Engineer: One residue stands out at this site: a phenylalanine on a strand of the target, with three heavy-chain residues pressed against it. The target is an SMI1/KNR4 family protein from Chitiniphilus, possibly one domain of it. What are we starting from?

Analyst: An antibody Fv, with its chains marked H: and L: and numbered straight through from one. Every structure and every verdict here comes from a prediction model's view of the interface, not from a lab measurement.

Target: MEEGWGTTIFSDPAFEHLVAELHFDGNFLLLLDRDDGRDSISISFPDPAQKGAMHTRVKLSDFMSALIAAVENLNR

Starting design: VH: EVQLVESGGGLVKPGGSLRLSCAASGYSINTGPVHWVRQAPGKGLEWIGYIAPALDKTHYNEKFKTRFTISVDKAKNSAYLQMNSLRAEDTAVYYCTRHGDGILGFGYWGQGTLVTVSS VL: DIQMTQSPSSLSASVGDRVTITCRASEDIEGYVAWYQQKPGKVPKLLIYDASKLQTGVPSRFSGTGSGTDYTLTISSLQPEDVATYFCQQLKSASITFGQGTKLEIK

Computed backbone of the complex, before any changes:
Amino acid sequence: MEEGWGTTIFSDPAFEHLVAELHFDGNFLLLLDRDDGRDSISISFPDPAQKGAMHTRVKLSDFMSALIAAVENLNR
Amino acid sequence: EVQLVESGGGLVKPGGSLRLSCAASGYSINTGPVHWVRQAPGKGLEWIGYIAPALDKTHYNEKFKTRFTISVDKAKNSAYLQMNSLRAEDTAVYYCTRHGDGILGFGYWGQGTLVTVSS
Amino acid sequence: DIQMTQSPSSLSASVGDRVTITCRASEDIEGYVAWYQQKPGKVPKLLIYDASKLQTGVPSRFSGTGSGTDYTLTISSLQPEDVATYFCQQLKSASITFGQGTKLEIK
Repeated sequence: MEEGWGTTIFSDPAFEHLVAELHFDGNFLLLLDRDDGRDSISISFPDPAQKGAMHTRVKLSDFMSALIAAVENLNR
Repeated sequence: EVQLVESGGGLVKPGGSLRLSCAASGYSINTGPVHWVRQAPGKGLEWIGYIAPALDKTHYNEKFKTRFTISVDKAKNSAYLQMNSLRAEDTAVYYCTRHGDGILGFGYWGQGTLVTVSS
Repeated sequence: DIQMTQSPSSLSASVGDRVTITCRASEDIEGYVAWYQQKPGKVPKLLIYDASKLQTGVPSRFSGTGSGTDYTLTISSLQPEDVATYFCQQLKSASITFGQGTKLEIK
């Protein structure tokens, strides 16, 4: 049975609006929030040095652009 | 198949403590919050709190915050409800529950475990 | 906390009747409402989520509507197996609350 990708939506009191956790095969990868508006989704990653902590909250659009650029650079 | 199974209920005297277990199978408990809900005999549903295991975040109904603690053991794929300073009004069936897949709503429920607080 | 007030507390209806149960939130909950059915001696079962979306496996005679603070569960043609207590729930706030329940009986 392949778990694959999963998204869980819930309300977290640290945020004004709903959050989404993204998982792969049951492993937490990142959190999305929309506290800056539905058109300004932010993405955050777990802090590898501090269990339960998040770091690096950036705009999803900026992250996607950086990821695309990284893939292009990898394929040079 | 996703399943939740509560255990650990029973008879306890006022002032006592009890730990309930919620064994999850068919999915990783790490993937979203596990909620505890209770129902006193003949009464409605009362939300106690949740644990979101990925980031070890808990949130409680203020009514229970000083006496009840929710925790998780990821290795056992299980959640727990520690209840202290129990009173007669804590007599209820206790459920663990989680959201349905991609749904904002409790789609999976355990069978419940009965806690009776009586002299 | 957001209070959820259900009405009526109980009702009795005949097979084939249209049944309406309402739930009023103490503040705008943006449609983040679920409805549950609990048959006697059974665990709660999710019927409706997001105010109006039908959970898989739930008969189409069940429907939900509403916005803002006012939400409604409707059974279009009551069946004998619909004897249960029905609960609304708000999920807007992390501090989740249920309505007090509506006990539905067949007369």

Analyst: That phenylalanine is the target's Phe10, modelled against H:Pro33, H:Tyr50 and H:Ala52. Nearby, H:Leu55 packs on Phe28, H:Leu104 on Ile9 and Leu18, and the light chain covers Leu18 and the loop from Ser11 to Pro13. This design is the first reference.

Engineer: Would swapping the reference for the candidate with tryptophan in place of L:Tyr32, in CDR-L1, improve our hit against the target?

Analyst: No, a predicted setback. L:Tyr32 packs on the target's Leu18 and hydrogen-bonds to Arg34. Tryptophan keeps the packing but loses that hydrogen bond, which probably explains the drop. The reference stays.

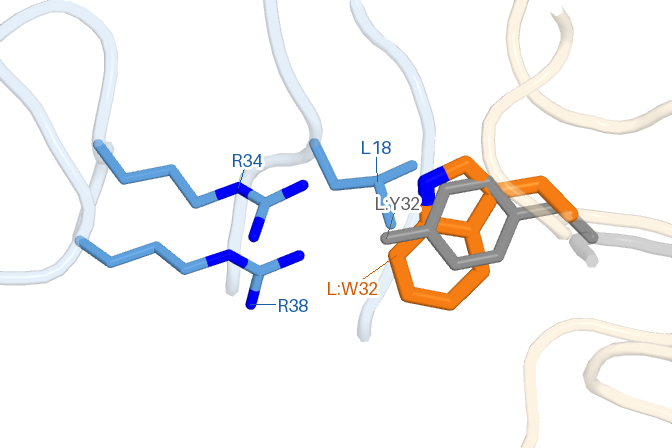
Tryptophan in place of L:Tyr32, with the old side chain gray, the new one orange and the target's Leu18, Arg34 and Arg38 blue. These views use one predicted model apiece and draw its polar contacts as dashes; only those that persist from model to model count as bonds in the text.

Engineer: Is glutamine in place of H:Leu104, in CDR-H3, expected to keep, gain or lose binding?

Analyst: Likely to keep it, so the reference stays. The leucine packs on the target's Ile9 and Leu18. Glutamine gives up Ile9, holds Leu18 and adds a hydrogen bond to Ser11, while H:His99 picks up contacts with Ile9 and Phe10. The gains plausibly offset the lost greasy contact.

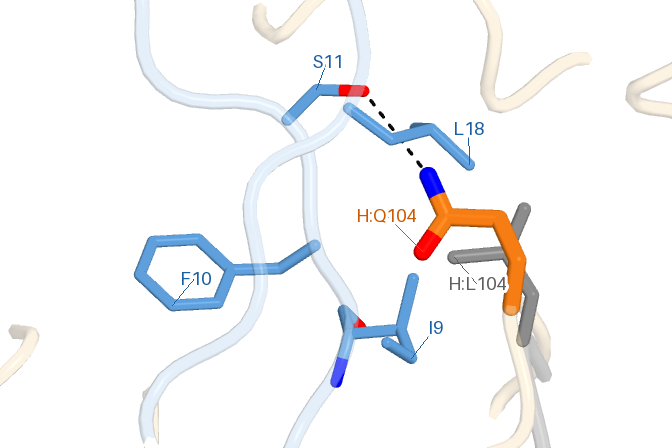
Glutamine in place of H:Leu104, near the target's Ile9, Phe10, Ser11 and Leu18.

Engineer: Which direction does the affinity move with arginine in place of H:Tyr27, in CDR-H1?

Analyst: Upward, by prediction, and this candidate becomes the reference. The contacts explain little: the tyrosine has no steady partner on the target, and the arginine only grazes Met1. Its positive charge may suit a neighborhood that includes Glu2 and Glu3, but that is an inference.

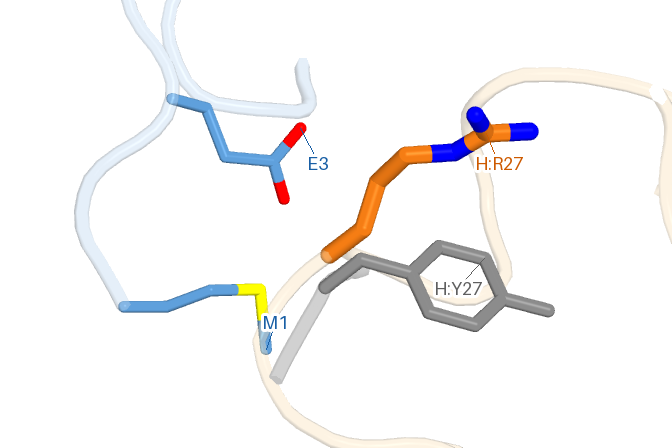
Arginine in place of H:Tyr27, near the target's Met1 and Glu3.

Engineer: Next, tryptophan in place of H:Asp101, in CDR-H3. Would that improve on the new reference?

Analyst: Yes, a predicted improvement, and it is carried forward. The aspartate makes only slight contact with the target's Thr7. Tryptophan packs on Gly6 and Thr7, and H:His99 now packs on Thr8. A large aromatic surface probably fills this spot better than a small charged group.

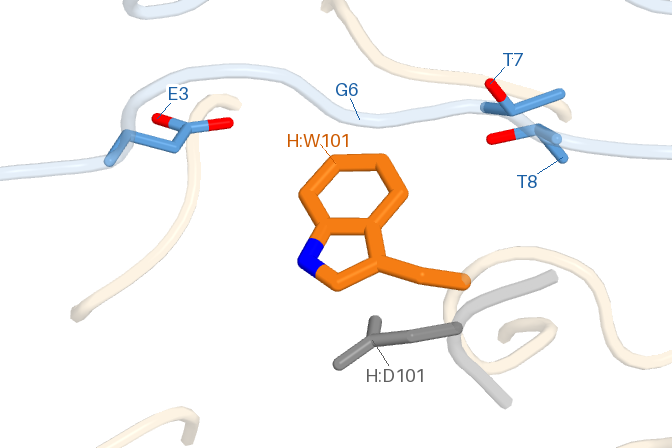
Tryptophan in place of H:Asp101, near the target's Glu3, Gly6, Thr7 and Thr8.

Engineer: And asparagine in place of H:Leu55, in CDR-H2: expected to keep, gain or lose binding?

Analyst: Likely to lose a great deal, so the reference stays. The leucine packs on the target's Phe28, Gly52 and Met54; asparagine keeps only Gly52. The backbone hydrogen bond from H:Ser28 to Glu3 goes too. A short polar side chain is probably a poor partner for Phe28 and Met54.

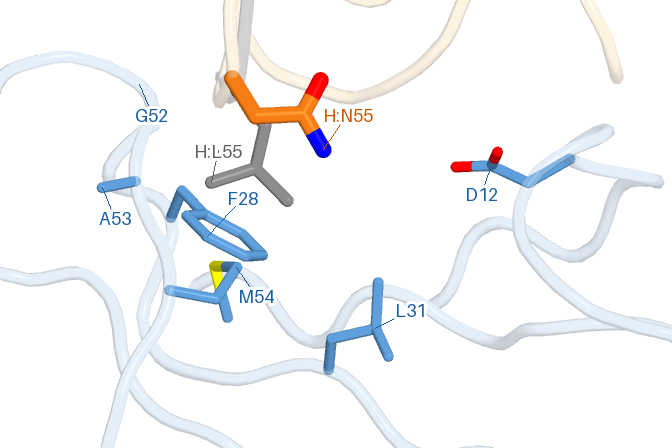
Asparagine in place of H:Leu55, near the target's Asp12, Phe28, Leu31, Gly52, Ala53 and Met54.

Engineer: Which way does affinity go with two swaps together, glycine in place of H:Pro33 in CDR-H1 and phenylalanine in place of H:His99 in CDR-H3?

Analyst: Sharply downward, by prediction; the candidate is dropped. In the reference, H:Pro33 packs on the target's Thr8 and Phe10, and H:His99 on Thr8. With both changed, the model finds no placement it trusts, so there are no new contacts to read. Which swap does the harm can't be told.

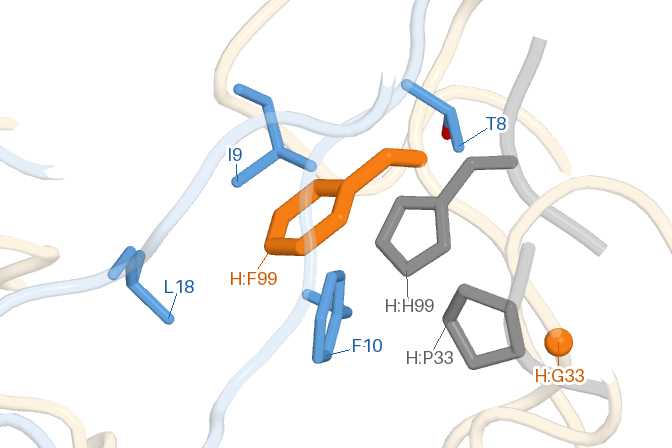
Glycine in place of H:Pro33 and phenylalanine in place of H:His99, near the target's Thr8, Ile9, Phe10 and Leu18.

Engineer: Another pair: valine in place of H:Leu55 and arginine in place of L:Lys92, in CDR-L3. Does it improve on the reference?

Analyst: No, a lateral change by prediction, and the reference stays. Valine still packs on the target's Phe28 but gives up Gly52 and Met54. L:Lys92 has a backbone hydrogen bond to Ser11; the arginine instead forms a salt bridge with Glu16. H:Gly32 also gains a backbone hydrogen bond to Glu21. Losses and gains may cancel, though the pair hides each swap's share.

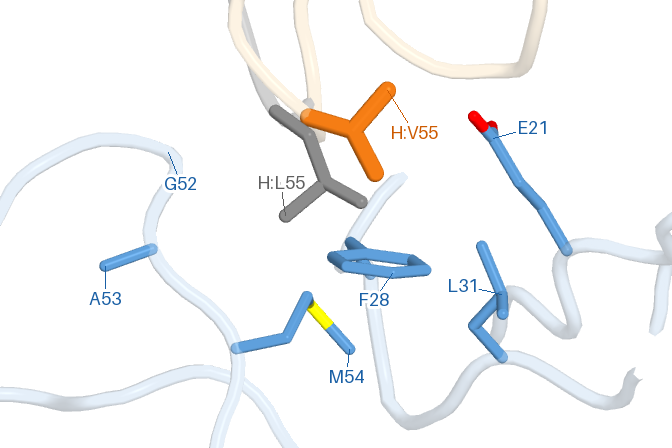
Valine in place of H:Leu55, near the target's Glu21, Phe28, Leu31, Gly52, Ala53 and Met54.

Engineer: Back to H:Leu104, now with glycine in its place. Keep, gain or lose?

Analyst: Likely to lose binding; the reference holds. Glycine has no side chain to pack on the target's Ile9 and Leu18, and makes no steady contact. H:Arg27 gains a hydrogen bond to Thr8 and H:His99 packs on Phe10, but apparently that doesn't make up for it.

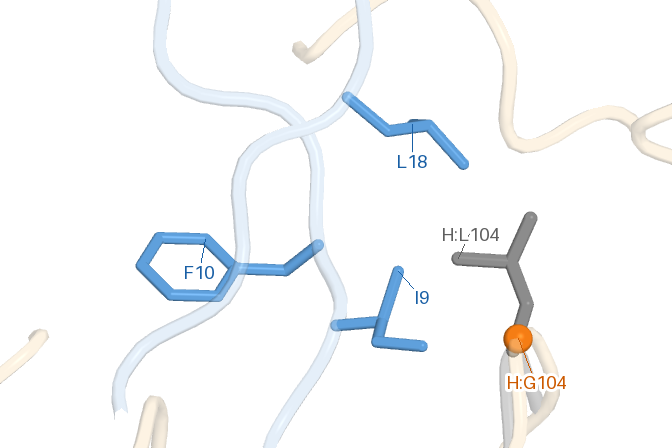
Glycine in place of H:Leu104, near the target's Ile9, Phe10 and Leu18.

Engineer: Which direction does affinity take if tyrosine goes back in place of H:Arg27?

Analyst: Far downward, by prediction, so the arginine stays. Both side chains touch the target only lightly: arginine at Glu3 and Thr8, tyrosine at Met1 and Glu2. The visible losses are at neighbors: H:Ser28 to Glu3, H:Asn30 to the backbone of Gly26, and H:His99 on Thr8. Losing the positive charge beside acidic residues may contribute.

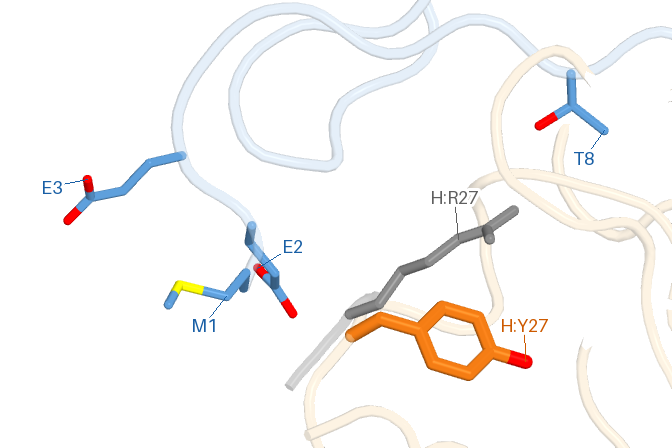
Tyrosine in place of H:Arg27, near the target's Met1, Glu2, Glu3 and Thr8.

Engineer: Would asparagine in place of H:Ser28, in CDR-H1, improve on the reference?

Analyst: No, it is predicted to come out level, and the reference stays. Serine's hydrogen bond to the target's Glu3 comes from its backbone, and asparagine keeps it, adding some packing on Gly26. Since the main contact doesn't depend on the side chain, a small effect is reasonable.

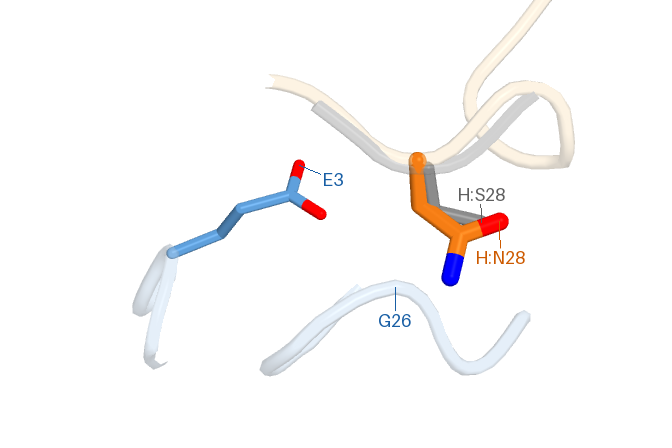
Asparagine in place of H:Ser28, near the target's Glu3 and Gly26.

Engineer: Leucine in place of H:Ala54, in CDR-H2, together with tyrosine in place of H:Leu104: is binding kept, gained or lost?

Analyst: Likely lost, and by a wide margin; the reference stands. H:Ala54 packs on the target's Phe28, and H:Leu104 on Ile9 and Leu18. The model offers no dependable pose for the pair. Both new side chains are larger, so crowding is possible, but neither can be singled out.

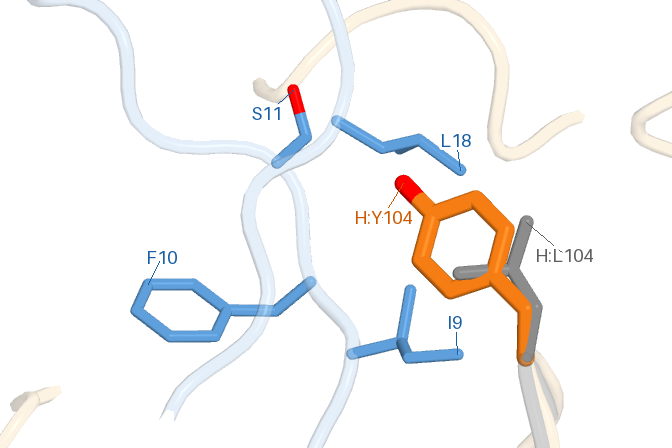
Tyrosine in place of H:Leu104, near the target's Ile9, Phe10, Ser11 and Leu18.

Engineer: Where does affinity head with histidine in place of H:Gly32, in CDR-H1, plus leucine in place of L:Ala94, in CDR-L3?

Analyst: Steeply downward, by prediction, and nothing is carried forward. H:Gly32 lies lightly against the target's Thr8, Glu21 and His23, while L:Ala94 packs on Ser11, Asp12 and Pro13. Again the modelled pose is too uncertain to interpret. Added bulk at either close-fitting position could be at fault.

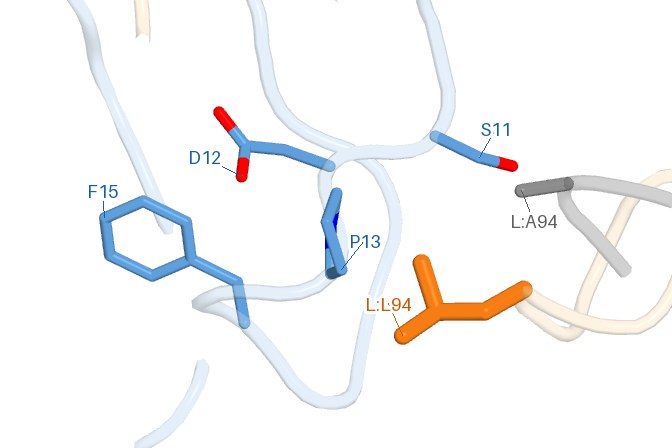
Leucine in place of L:Ala94, near the target's Ser11, Asp12, Pro13 and Phe15.

Engineer: Would serine in place of H:Thr31, in CDR-H1, with tryptophan in place of H:His99 improve our hit?

Analyst: No, a severe predicted setback; the reference remains. Serine keeps the backbone hydrogen bond to the target's Thr8 and the packing on His23, but loses Gly26. Tryptophan shifts from Thr8 to Ile9 and Phe10. H:Arg27 gains a hydrogen bond to Thr8, while H:Ser28 loses its bond to Glu3. These contacts don't clearly account for so large a drop, or assign it to one swap.

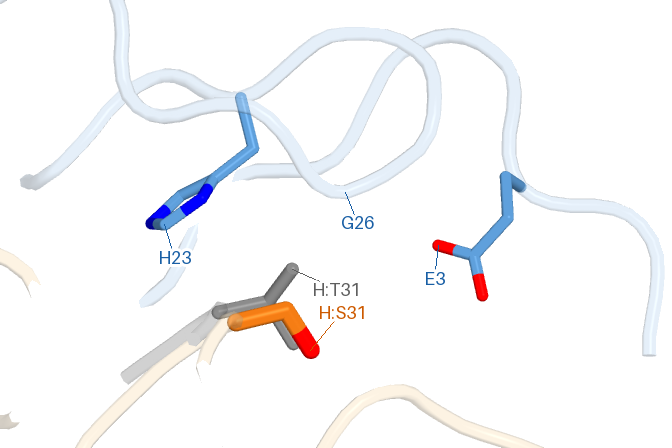
Serine in place of H:Thr31, near the target's Glu3, His23 and Gly26.

Engineer: Glycine in place of H:Leu55, then. Keep, gain or lose?

Analyst: Likely to lose heavily, so the leucine stays. It packs on the target's Phe28, Gly52 and Met54, and glycine has no side chain to replace that. The model gives no trustworthy pose for the candidate.

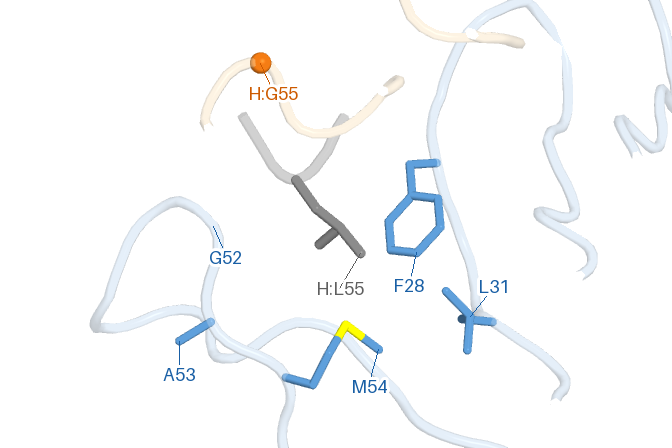
Glycine in place of H:Leu55, laid onto the earlier design's pose, near the target's Phe28, Leu31, Gly52, Ala53 and Met54.

Engineer: Which direction does affinity move with serine in place of H:Thr31 and arginine in place of H:Leu55?

Analyst: Upward, by prediction, and the candidate becomes the reference. The arginine forms salt bridges with the target's Asp12 and Glu21 while packing on Phe28, Leu31 and Met54. Serine trades the backbone bond to Thr8 for a hydrogen bond to Glu3 and stays on His23. H:Trp101 gains Thr8 as H:His99 leaves it. Arginine's charge probably helps beside two acids, but the swaps came together, so the credit is shared.

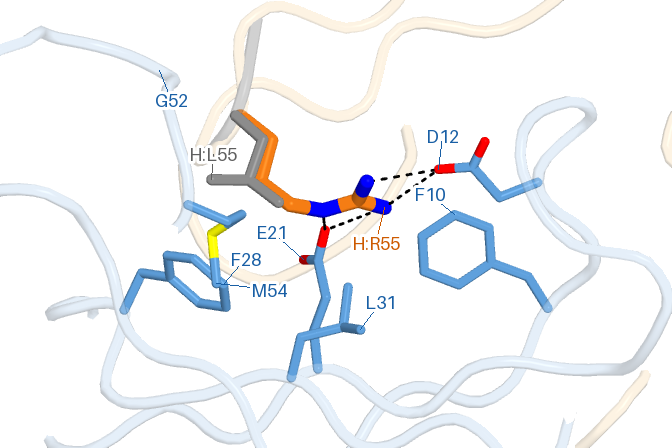
Arginine in place of H:Leu55, near the target's Phe10, Asp12, Glu21, Phe28, Leu31, Gly52 and Met54.

Engineer: So where does the design end up?

Analyst: That candidate is the overall best, predicted to be far better than the start, with a confident modelled interface. It carries H:Arg27, H:Ser31, H:Arg55 and H:Trp101.

Final design: VH: EVQLVESGGGLVKPGGSLRLSCAASGRSINSGPVHWVRQAPGKGLEWIGYIAPARDKTHYNEKFKTRFTISVDKAKNSAYLQMNSLRAEDTAVYYCTRHGWGILGFGYWGQGTLVTVSS VL: DIQMTQSPSSLSASVGDRVTITCRASEDIEGYVAWYQQKPGKVPKLLIYDASKLQTGVPSRFSGTGSGTDYTLTISSLQPEDVATYFCQQLKSASITFGQGTKLEIK

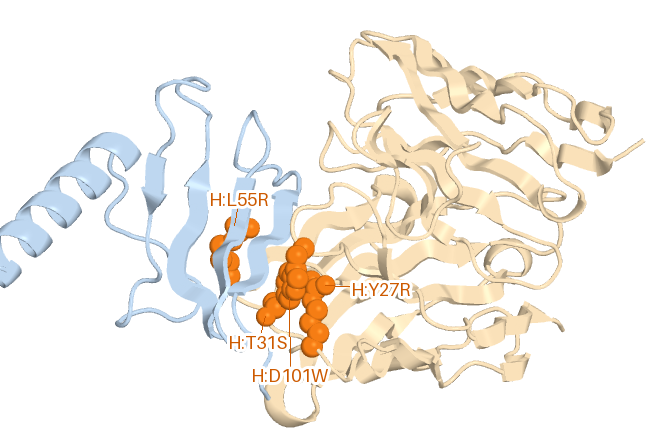
The whole final complex, target pale blue and binder pale orange, with the side chains that differ from the start as orange spheres.

Engineer: What does this target want from a binder?

Analyst: The predictions favor a greasy core with positive charge around it. H:Pro33, H:Tyr50 and H:Ala52 cover the target's Phe10. Position H:55 needs reach: leucine serves, valine holds level alongside L:Arg92, and arginine does best, though paired with H:Ser31. Asparagine and glycine fare badly there.

At H:101, a broad aromatic is favored over aspartate. H:104 should reach Leu18: leucine and glutamine come out level, glycine worse. At H:27, arginine beats tyrosine in both directions tested, though its contacts are thin. L:32 favors tyrosine, which packs and hydrogen-bonds, over tryptophan.

Engineer: And what should be avoided?

Analyst: Stripping side chains from H:55 or H:104, and giving up the positive charge at H:27. Be wary of the combined changes at H:33 with H:99, H:54 with H:104, H:32 with L:94, and H:31 with H:99. All are predicted to do far worse, but the culprit in each is unresolved. H:Ser31 also appears in the best design, so it isn't ruled out.